# Mutating a minibinder against a cytidyltransferase-like protein

The target was a cytidyltransferase-like domain-containing protein. Its binding site was a largely hydrophobic surface of helices and loops, with a few charged side chains among the nonpolar ones.

Target sequence: MEKTWKKACEKKVCPPDQIESFVAGIRQAGKTIATLNGSFDLLHAGHLQILFEASQVGDCLIVALNTDRSIQAYKNPLRPIISLEYRIEMMAALEFVYAVTWFDETDPRSILSKIKPDVHVNGSEYGLNCIEADIVKAHGGRIHIVDLVPGLSTSQIVQKVAAIH

Starting binder, 68 residues in two helices: ETNYERAKRAAELQMRALKALVQRVLDDIEASGGDPEEIERKRQQLLEIMGEIDENHAAILEFLEANQ

Here is the predicted structure of the unmutated complex.
């Protein structure tokens, strides 16, 4: 049971050193690529809606996850709560997510230069002048902005707990 | 096992991890030997956060059911 389940998830999991050949296959099939990156450490229901909307702006949504080291390099020592292995499993379990990859860098520019998405999705808090915009546009892609749904975020939960402790 | 069932299991892992974090902080505060009024105030704040974790979990399940 567990072995079979892990094998089903593995078909959507693409390590960063294989991502270039993986996306070449998608393009040879005539399909467009959308990307969304983030830690996705402790999902909020609004994140699921954003992921679904991102899956609508390209044929194949690829999610690029920060590794545990990447998160620890720029966030507080309490993060991540959920290790990369399980964050991959959550993303791969969503039917509208085509594939999952990851990056060790503190920003997604390196992994995005490998993927070269047709559409890179960001939340409205980052705007069109996000750090990845130049890389995406240099390869012929565009930035698509989605409005964040107001509500409790996992960062707010962890911040509230840290303030109490 | 379906993708829906896998996603539900991942969501439950998240809920348990968040509650374990809150419980560990609560245990530390109660063991601190500090001002009883301050401990009770912090306890109530942590219980409210437990409720927020439950609400988020319920919203995730609702989304997964609607989109399976």
């Amino acid at each position: 049971m567990e072995k079979t389940w892990k094998k089903a998830c593995e078909k959507k999991v693409c390590p960063p050193d294989q991502i270039e050949s993986f996306v070449a296959g998608i393009r040879q099939a005539g399909k467009t690529i959308a990307t969304l990156n983030g830690s996705f450490d402790l999902l909020h229901a609004g994140h699921l809606q954003i992921l679904f909307e991102a899956s609508q702006v390209g044929d194949c949504l690829i999610v690029a996850l920060n590794t545990d080291r990447s998160i620890q390099a720029y966030k507080n020592p309490l993060r991540p709560i959920i290790s990369l292995e399980y964050r991959i499993e959550m993303m791969a379990a969503l039917e509208f997510v085509y594939a999952v990859t990851w990056f060790d860098e503190t920003d997604p520019r390196s992994i995005l230069s490998k993927i070269k998405p047709d559409v890179h999705v960001n939340g409205s808090e980052y705007g069109l002048n996000c750090i990845e915009a130049d890389i995406v546009k240099a390869h012929g892609g565009r930035i698509h902005i989605v409005d964040l749904v107001p509500g409790l975020s996992t960062s707010q939960i962890v911040q509230k707990v840290a303030a109490i402790h | 096992e379906t993708n829906y069932e896998r996603a539900k299991r991942a969501a439950e892992l998240q809920m348990r991890a968040l509650k374990a974090l809150v419980q560990r902080v609560l245990d530390d505060i109660e063991a601190s030997g500090g001002d009883p009024e301050e401990i009770e105030r912090k306890r109530q704040q942590l219980l409210e956060i437990m409720g927020e974790i439950d609400e988020n979990h319920a919203a995730i399940l609702e989304f997964l059911e609607a989109n399976q």

Binder helix 1 ran from target W5 and E95, past M90 and L42, to V161 and H165. Helix 2 returned along target I164, K160 and I157 to H44, L48 and F96. Between these ends, binder Q14 and N56 both hydrogen-bonded to the backbone of target L43.

Nothing was measured here: all structures and outcomes came from a predictive model. Each candidate was made from, and compared with, the best design so far, called the parent.

## Candidate 1: N3Y/A11L

N3Y/A11L came out behind in the prediction. In helix 1 of the parent, N3 hydrogen-bonded to target E95, and A11 only grazed target M90. The model could not place the candidate reliably, so neither larger side chain could be singled out as the cause.

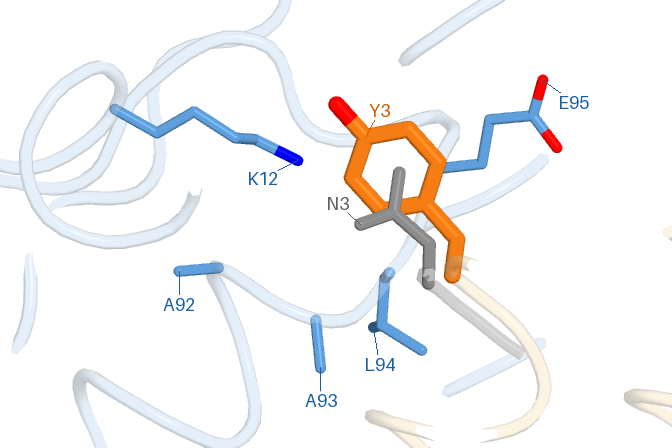
N3Y near target K12, A93 and E95, with the old side chain gray, the new one orange and target residues blue. Dashes in these pictures mark polar contacts in a single prediction; the text counts only contacts that most of the models share.

## Candidate 2: N3I/V25S

With N3I/V25S, predicted affinity fell, and the binding mode was uncertain. Isoleucine could not supply the side-chain hydrogen bond from binder N3 to target E95, while serine offered less nonpolar surface where binder V25 had met target V161 and H165. Either change may have mattered.

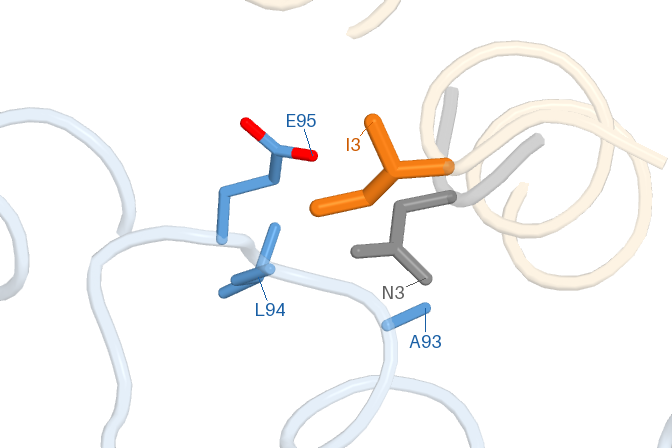
N3I, laid onto the parent's pose, beside target A93, L94 and E95.

## Candidate 3: A10K/L18M/L21W

A10K/L18M/L21W came out ahead in the prediction and became the parent. All three mutations lay in helix 1. Binder K10 kept the contact with target M90 and added a salt bridge to E89. Binder M18 reached beyond target L42 to I81 and I157, while binder W21 kept target V161 and added I81 and V158.

Elsewhere, binder R6 and A7 settled against target A93, though binder D28 lost its hydrogen bond to target H165. Fuller coverage of the hydrophobic surface plausibly helped, but this comparison could not divide the credit.

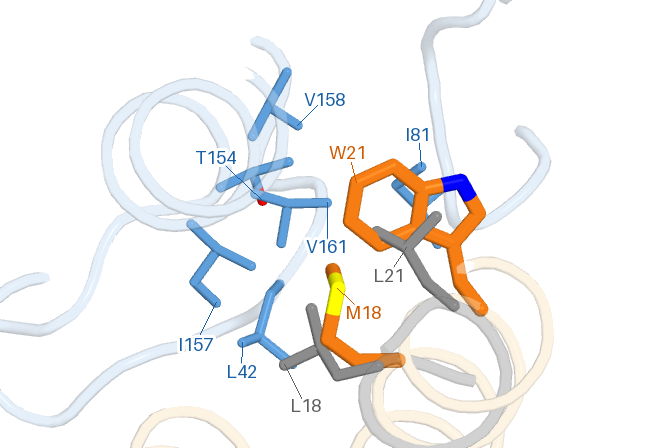
L18M and L21W among target L42, I81, I157, V158 and V161.

## Candidate 4: M18L

The reversion M18L lowered predicted affinity. Leucine retained target L42 but gave up I81 and I157, and binder W21 also lost target I81. This single mutation showed that methionine contributed in this parent, probably because its longer, unbranched chain reached surfaces that leucine missed.

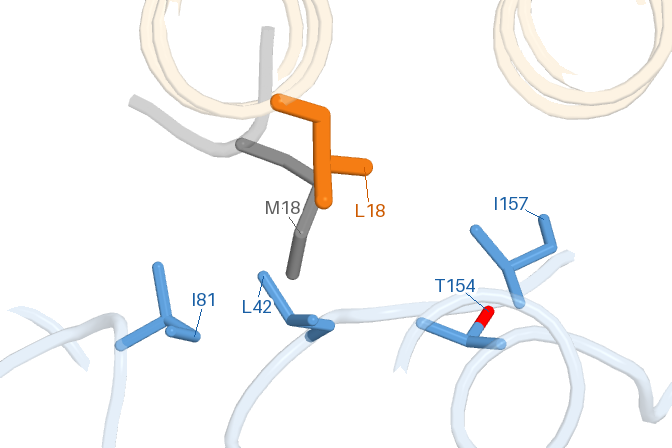
M18L with target L42, I81, T154 and I157.

## Candidate 5: N3R/I49W

N3R/I49W came out far behind in the prediction. In the parent, N3 hydrogen-bonded to target E95, and I49 of helix 2 rested against target K160. Tryptophan may have been too bulky there, but no dependable complex emerged, and the arginine could also have been responsible.

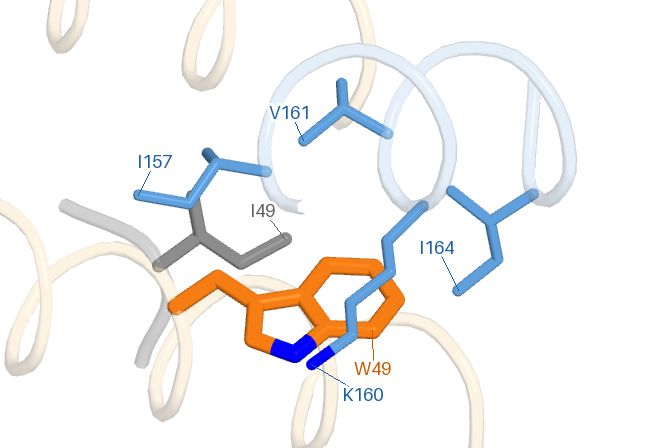
I49W beside target I157, K160, V161 and I164.

## Candidate 6: R6A/A7Q/K10R

For R6A/A7Q/K10R, predicted affinity fell sharply. Binder R6 had touched target C9 and A93, binder A7 also lay against that alanine, and binder K10 paired with target E89. The candidate had no well-defined placement. Shortening position 6 or crowding position 7 may have hurt, and an effect of the charge-preserving K10R could not be excluded.

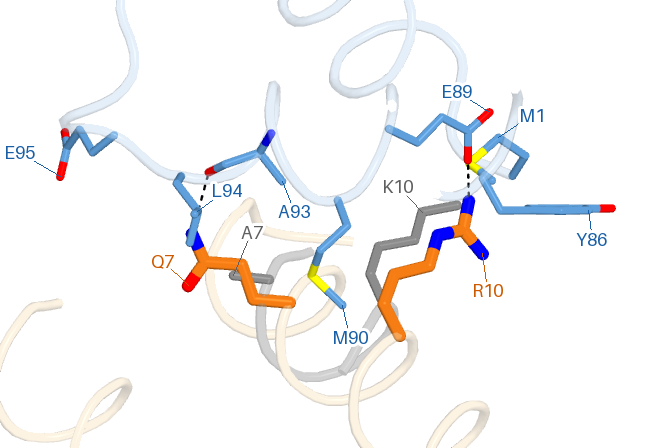
K10R and A7Q near target Y86, E89, M90 and A93.

## Candidate 7: N56F

N56F brought a large fall in predicted affinity. Binder N56, in helix 2, had hydrogen-bonded to the backbone of target L43 while touching H44 and L152. With phenylalanine, the model found no convincing arrangement. A rigid ring unable to donate that hydrogen bond was probably a poor fit so close to the target backbone.

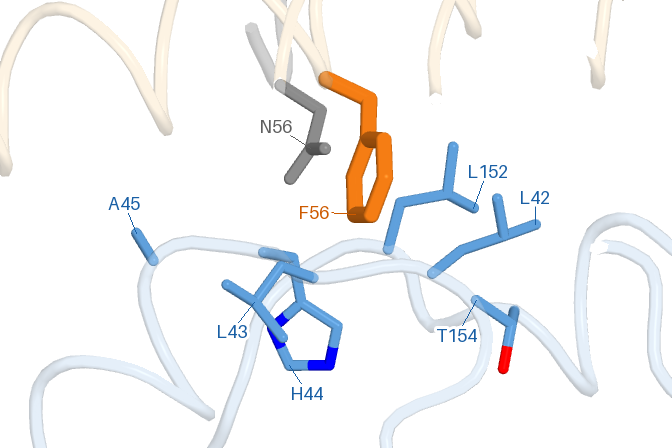
N56F beside target L43, H44, L152 and T154.

## Candidate 8: M18L/E30A/N56Q

M18L/E30A/N56Q finished behind the parent in the prediction. Binder L18 again reached only target L42, and binder position 30 made no lasting contact before or after. Binder Q56 stayed against target H44 but hydrogen-bonded to T154 instead of the L43 backbone. Because M18L alone had already lost ground, the effect of glutamine remained unclear.

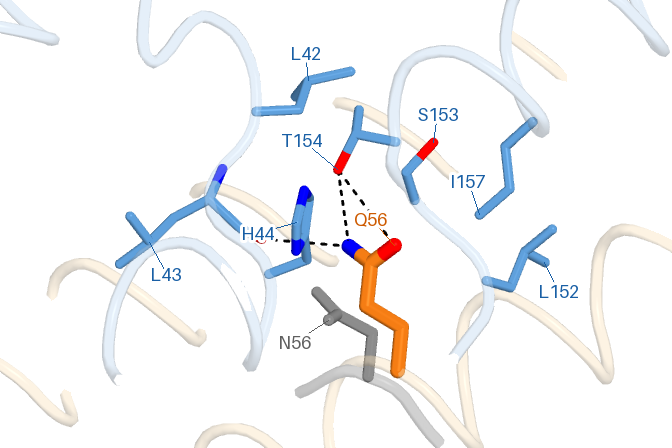
N56Q among target L43, H44, L152 and T154.

## Candidate 9: I60W

With I60W, predicted affinity dropped steeply. Binder I60, in helix 2, had nestled against target L43, H44 and L48. The candidate could not be positioned with confidence, suggesting that a space suited to isoleucine could not hold an indole ring.

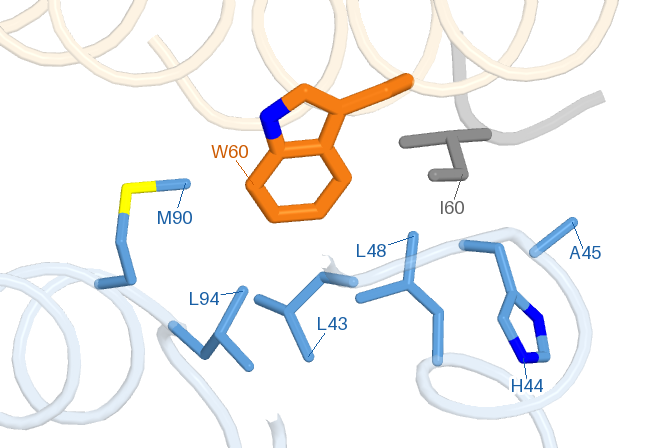
I60W with target L43, H44, A45 and L48.

## Candidate 10: N3Y/K10M

N3Y/K10M raised predicted affinity, and both mutations were carried forward. Binder Y3 exchanged the hydrogen bond to target E95 for packing against W5, A93 and E95. Binder M10 gave up the salt bridge but still touched target E89 and M90, and added Y86. Binder D28 also regained its hydrogen bond to target H165.

Broader packing apparently outweighed the polar interactions surrendered, although neither mutation was tested alone. N3Y had also been part of candidate 1, so that setback may have reflected A11L or the different parent.

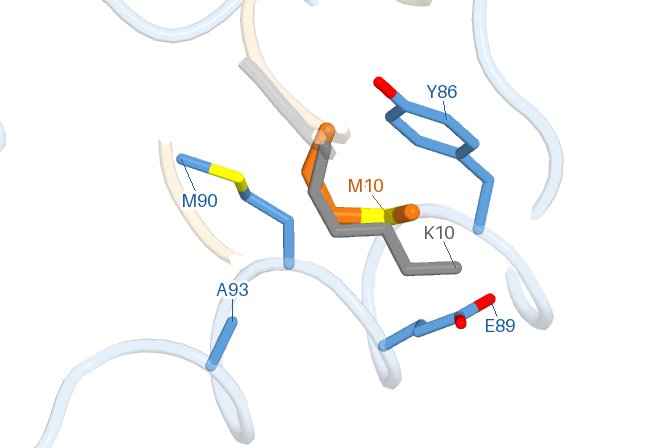
K10M beside target Y86, E89, M90 and A93.

## Candidate 11: N67V

N67V came out ahead in the prediction and became the parent. Near the end of binder helix 2, asparagine had only brushed target F52, whereas valine sat against it. A compact nonpolar side chain was probably a better partner for this aromatic residue than an amide, which is costly to remove from water.

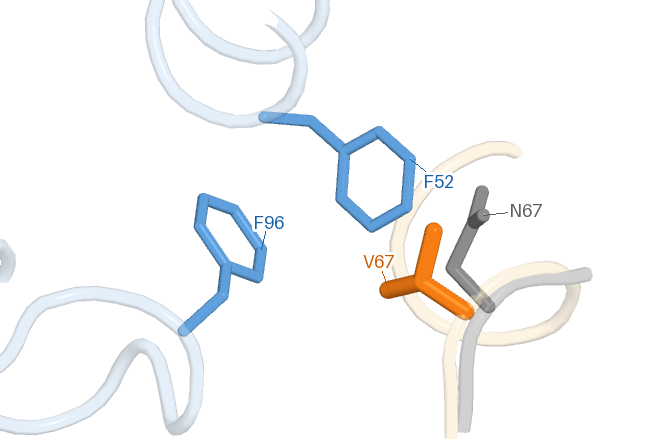
N67V near target F52 and F96.

## Candidate 12: N56T

N56T left predicted affinity about level, so the parent kept asparagine. Binder T56 still touched target H44 but lost L152 and the hydrogen bond to the L43 backbone. That bond therefore seemed dispensable, making bulk the likelier explanation for the N56F result.

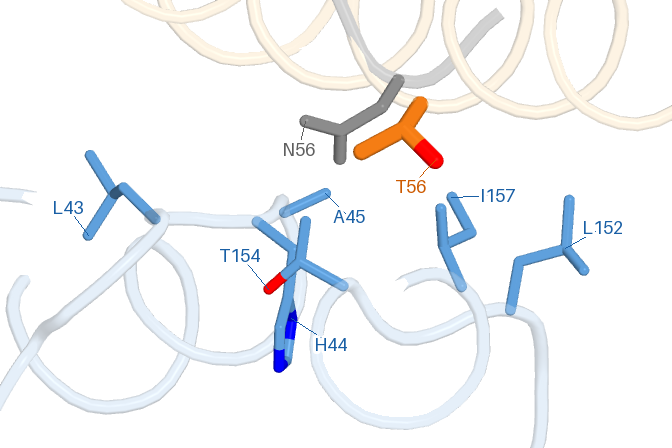
N56T beside target L43, H44 and L152.

## Candidate 13: E1F

With E1F, predicted affinity rose, and the mutation was kept. Glutamate at the binder's N-terminus had scarcely reached target T4 and W5. Phenylalanine lay against both and against A8, probably covering nonpolar surface on this target helix that a carboxylate suited poorly.

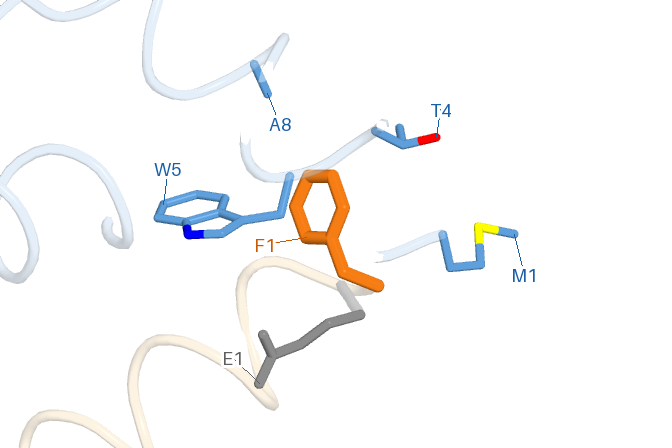
E1F with target M1, T4, W5 and A8.

## Candidate 14: L13I

L13I came out roughly even in the prediction and was not adopted. At this position in binder helix 1, both isomers leaned on target Y86. The contact seemed indifferent to where the side chain branched.

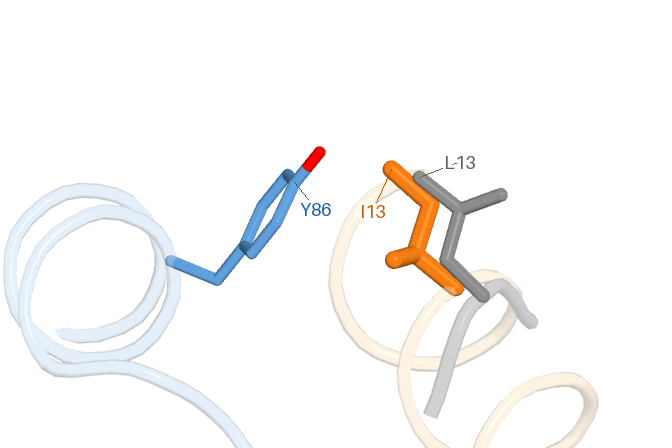
L13I next to target Y86.

## Candidate 15: A7R/A11L/E55D

A7R/A11L/E55D fell far behind in the prediction. Binder R7 formed a salt bridge with target E95 and binder L11 met target M90, while binder D55 lacked the faint contact that glutamate had made with target L152. Elsewhere, binder F1 lost target T4, binder R6 lost target A93, and binder D28 lost its hydrogen bond to target H165.

With gains as well as losses, the contacts did not explain the size of the fall. Larger residues at positions 7 and 11 may have disturbed the seating of helix 1.

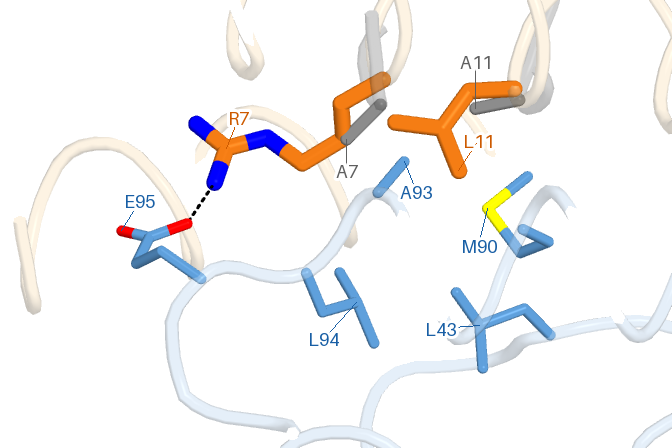
A7R and A11L near target L43, M90, A93 and E95.

## Candidate 16: A7L/E55M/L64V

For A7L/E55M/L64V, predicted affinity fell, and the parent stood. Binder L7 extended from target A93 to M90 and L94, binder V64 made firmer contact with target L48, and binder M55 found no stable partner. Binder F63, however, lost target F96. That loss may have contributed, but no single mutation could be blamed.

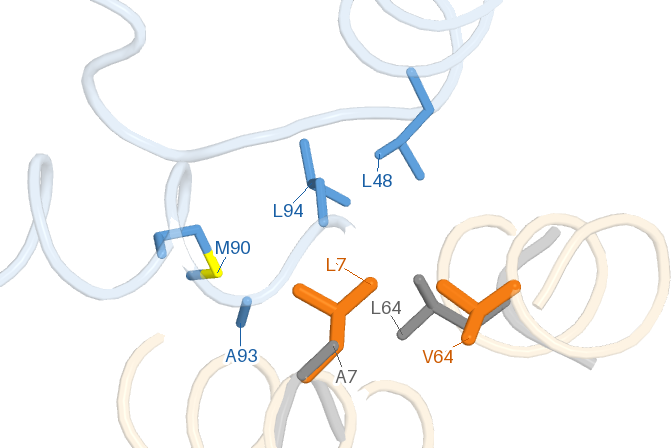
A7L and L64V among target L48, M90, A93 and L94.

## The final design: E1F/N3Y/A10M/L18M/L21W/N67V

Candidate 13 was the best overall. It came out far ahead of the starting binder in the prediction, with a confidently modelled interface.

Final sequence: FTYYERAKRMAELQMRAMKAWVQRVLDDIEASGGDPEEIERKRQQLLEIMGEIDENHAAILEFLEAVQ

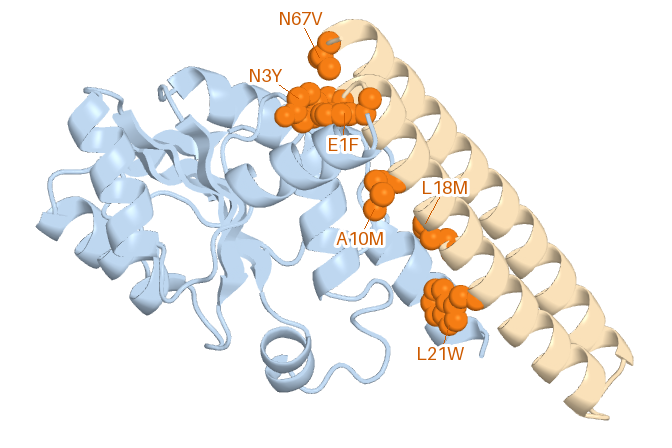
The final complex, with the target pale blue, the binder pale orange and the side chains that differ from the start as orange spheres.

## What this target wanted from a binder

The predictions favored nonpolar coverage along the whole site. At one end, aromatic binder residues F1 and Y3 gathered around target W5, and the small hydrophobic V67 joined binder F63 on target F52. Further along, flexible methionines suited binder position 10, against target Y86 and M90, and position 18, against target L42 and I157. The broad ring of binder W21 covered target I81, V158 and V161. Single mutations supported F1, M18 and V67, whereas Y3, M10 and W21 were favored only as parts of combinations.

The retained polar contacts joined binder Q14 and N56 to the target L43 backbone, binder R6 to target E89, binder E52 to target K160, and binder D28 to target H165. Binder position 56 accepted either asparagine or threonine, both small and polar, and position 13 accepted leucine or isoleucine.

The predictions disfavored large rings at binder positions 56 and 60, and leucine at 18. Every candidate that enlarged A7, A11 or I49 also came out behind, though always with other mutations present, so keeping those residues was the cautious choice. Extra contacts, even a new salt bridge, did not guarantee higher predicted affinity.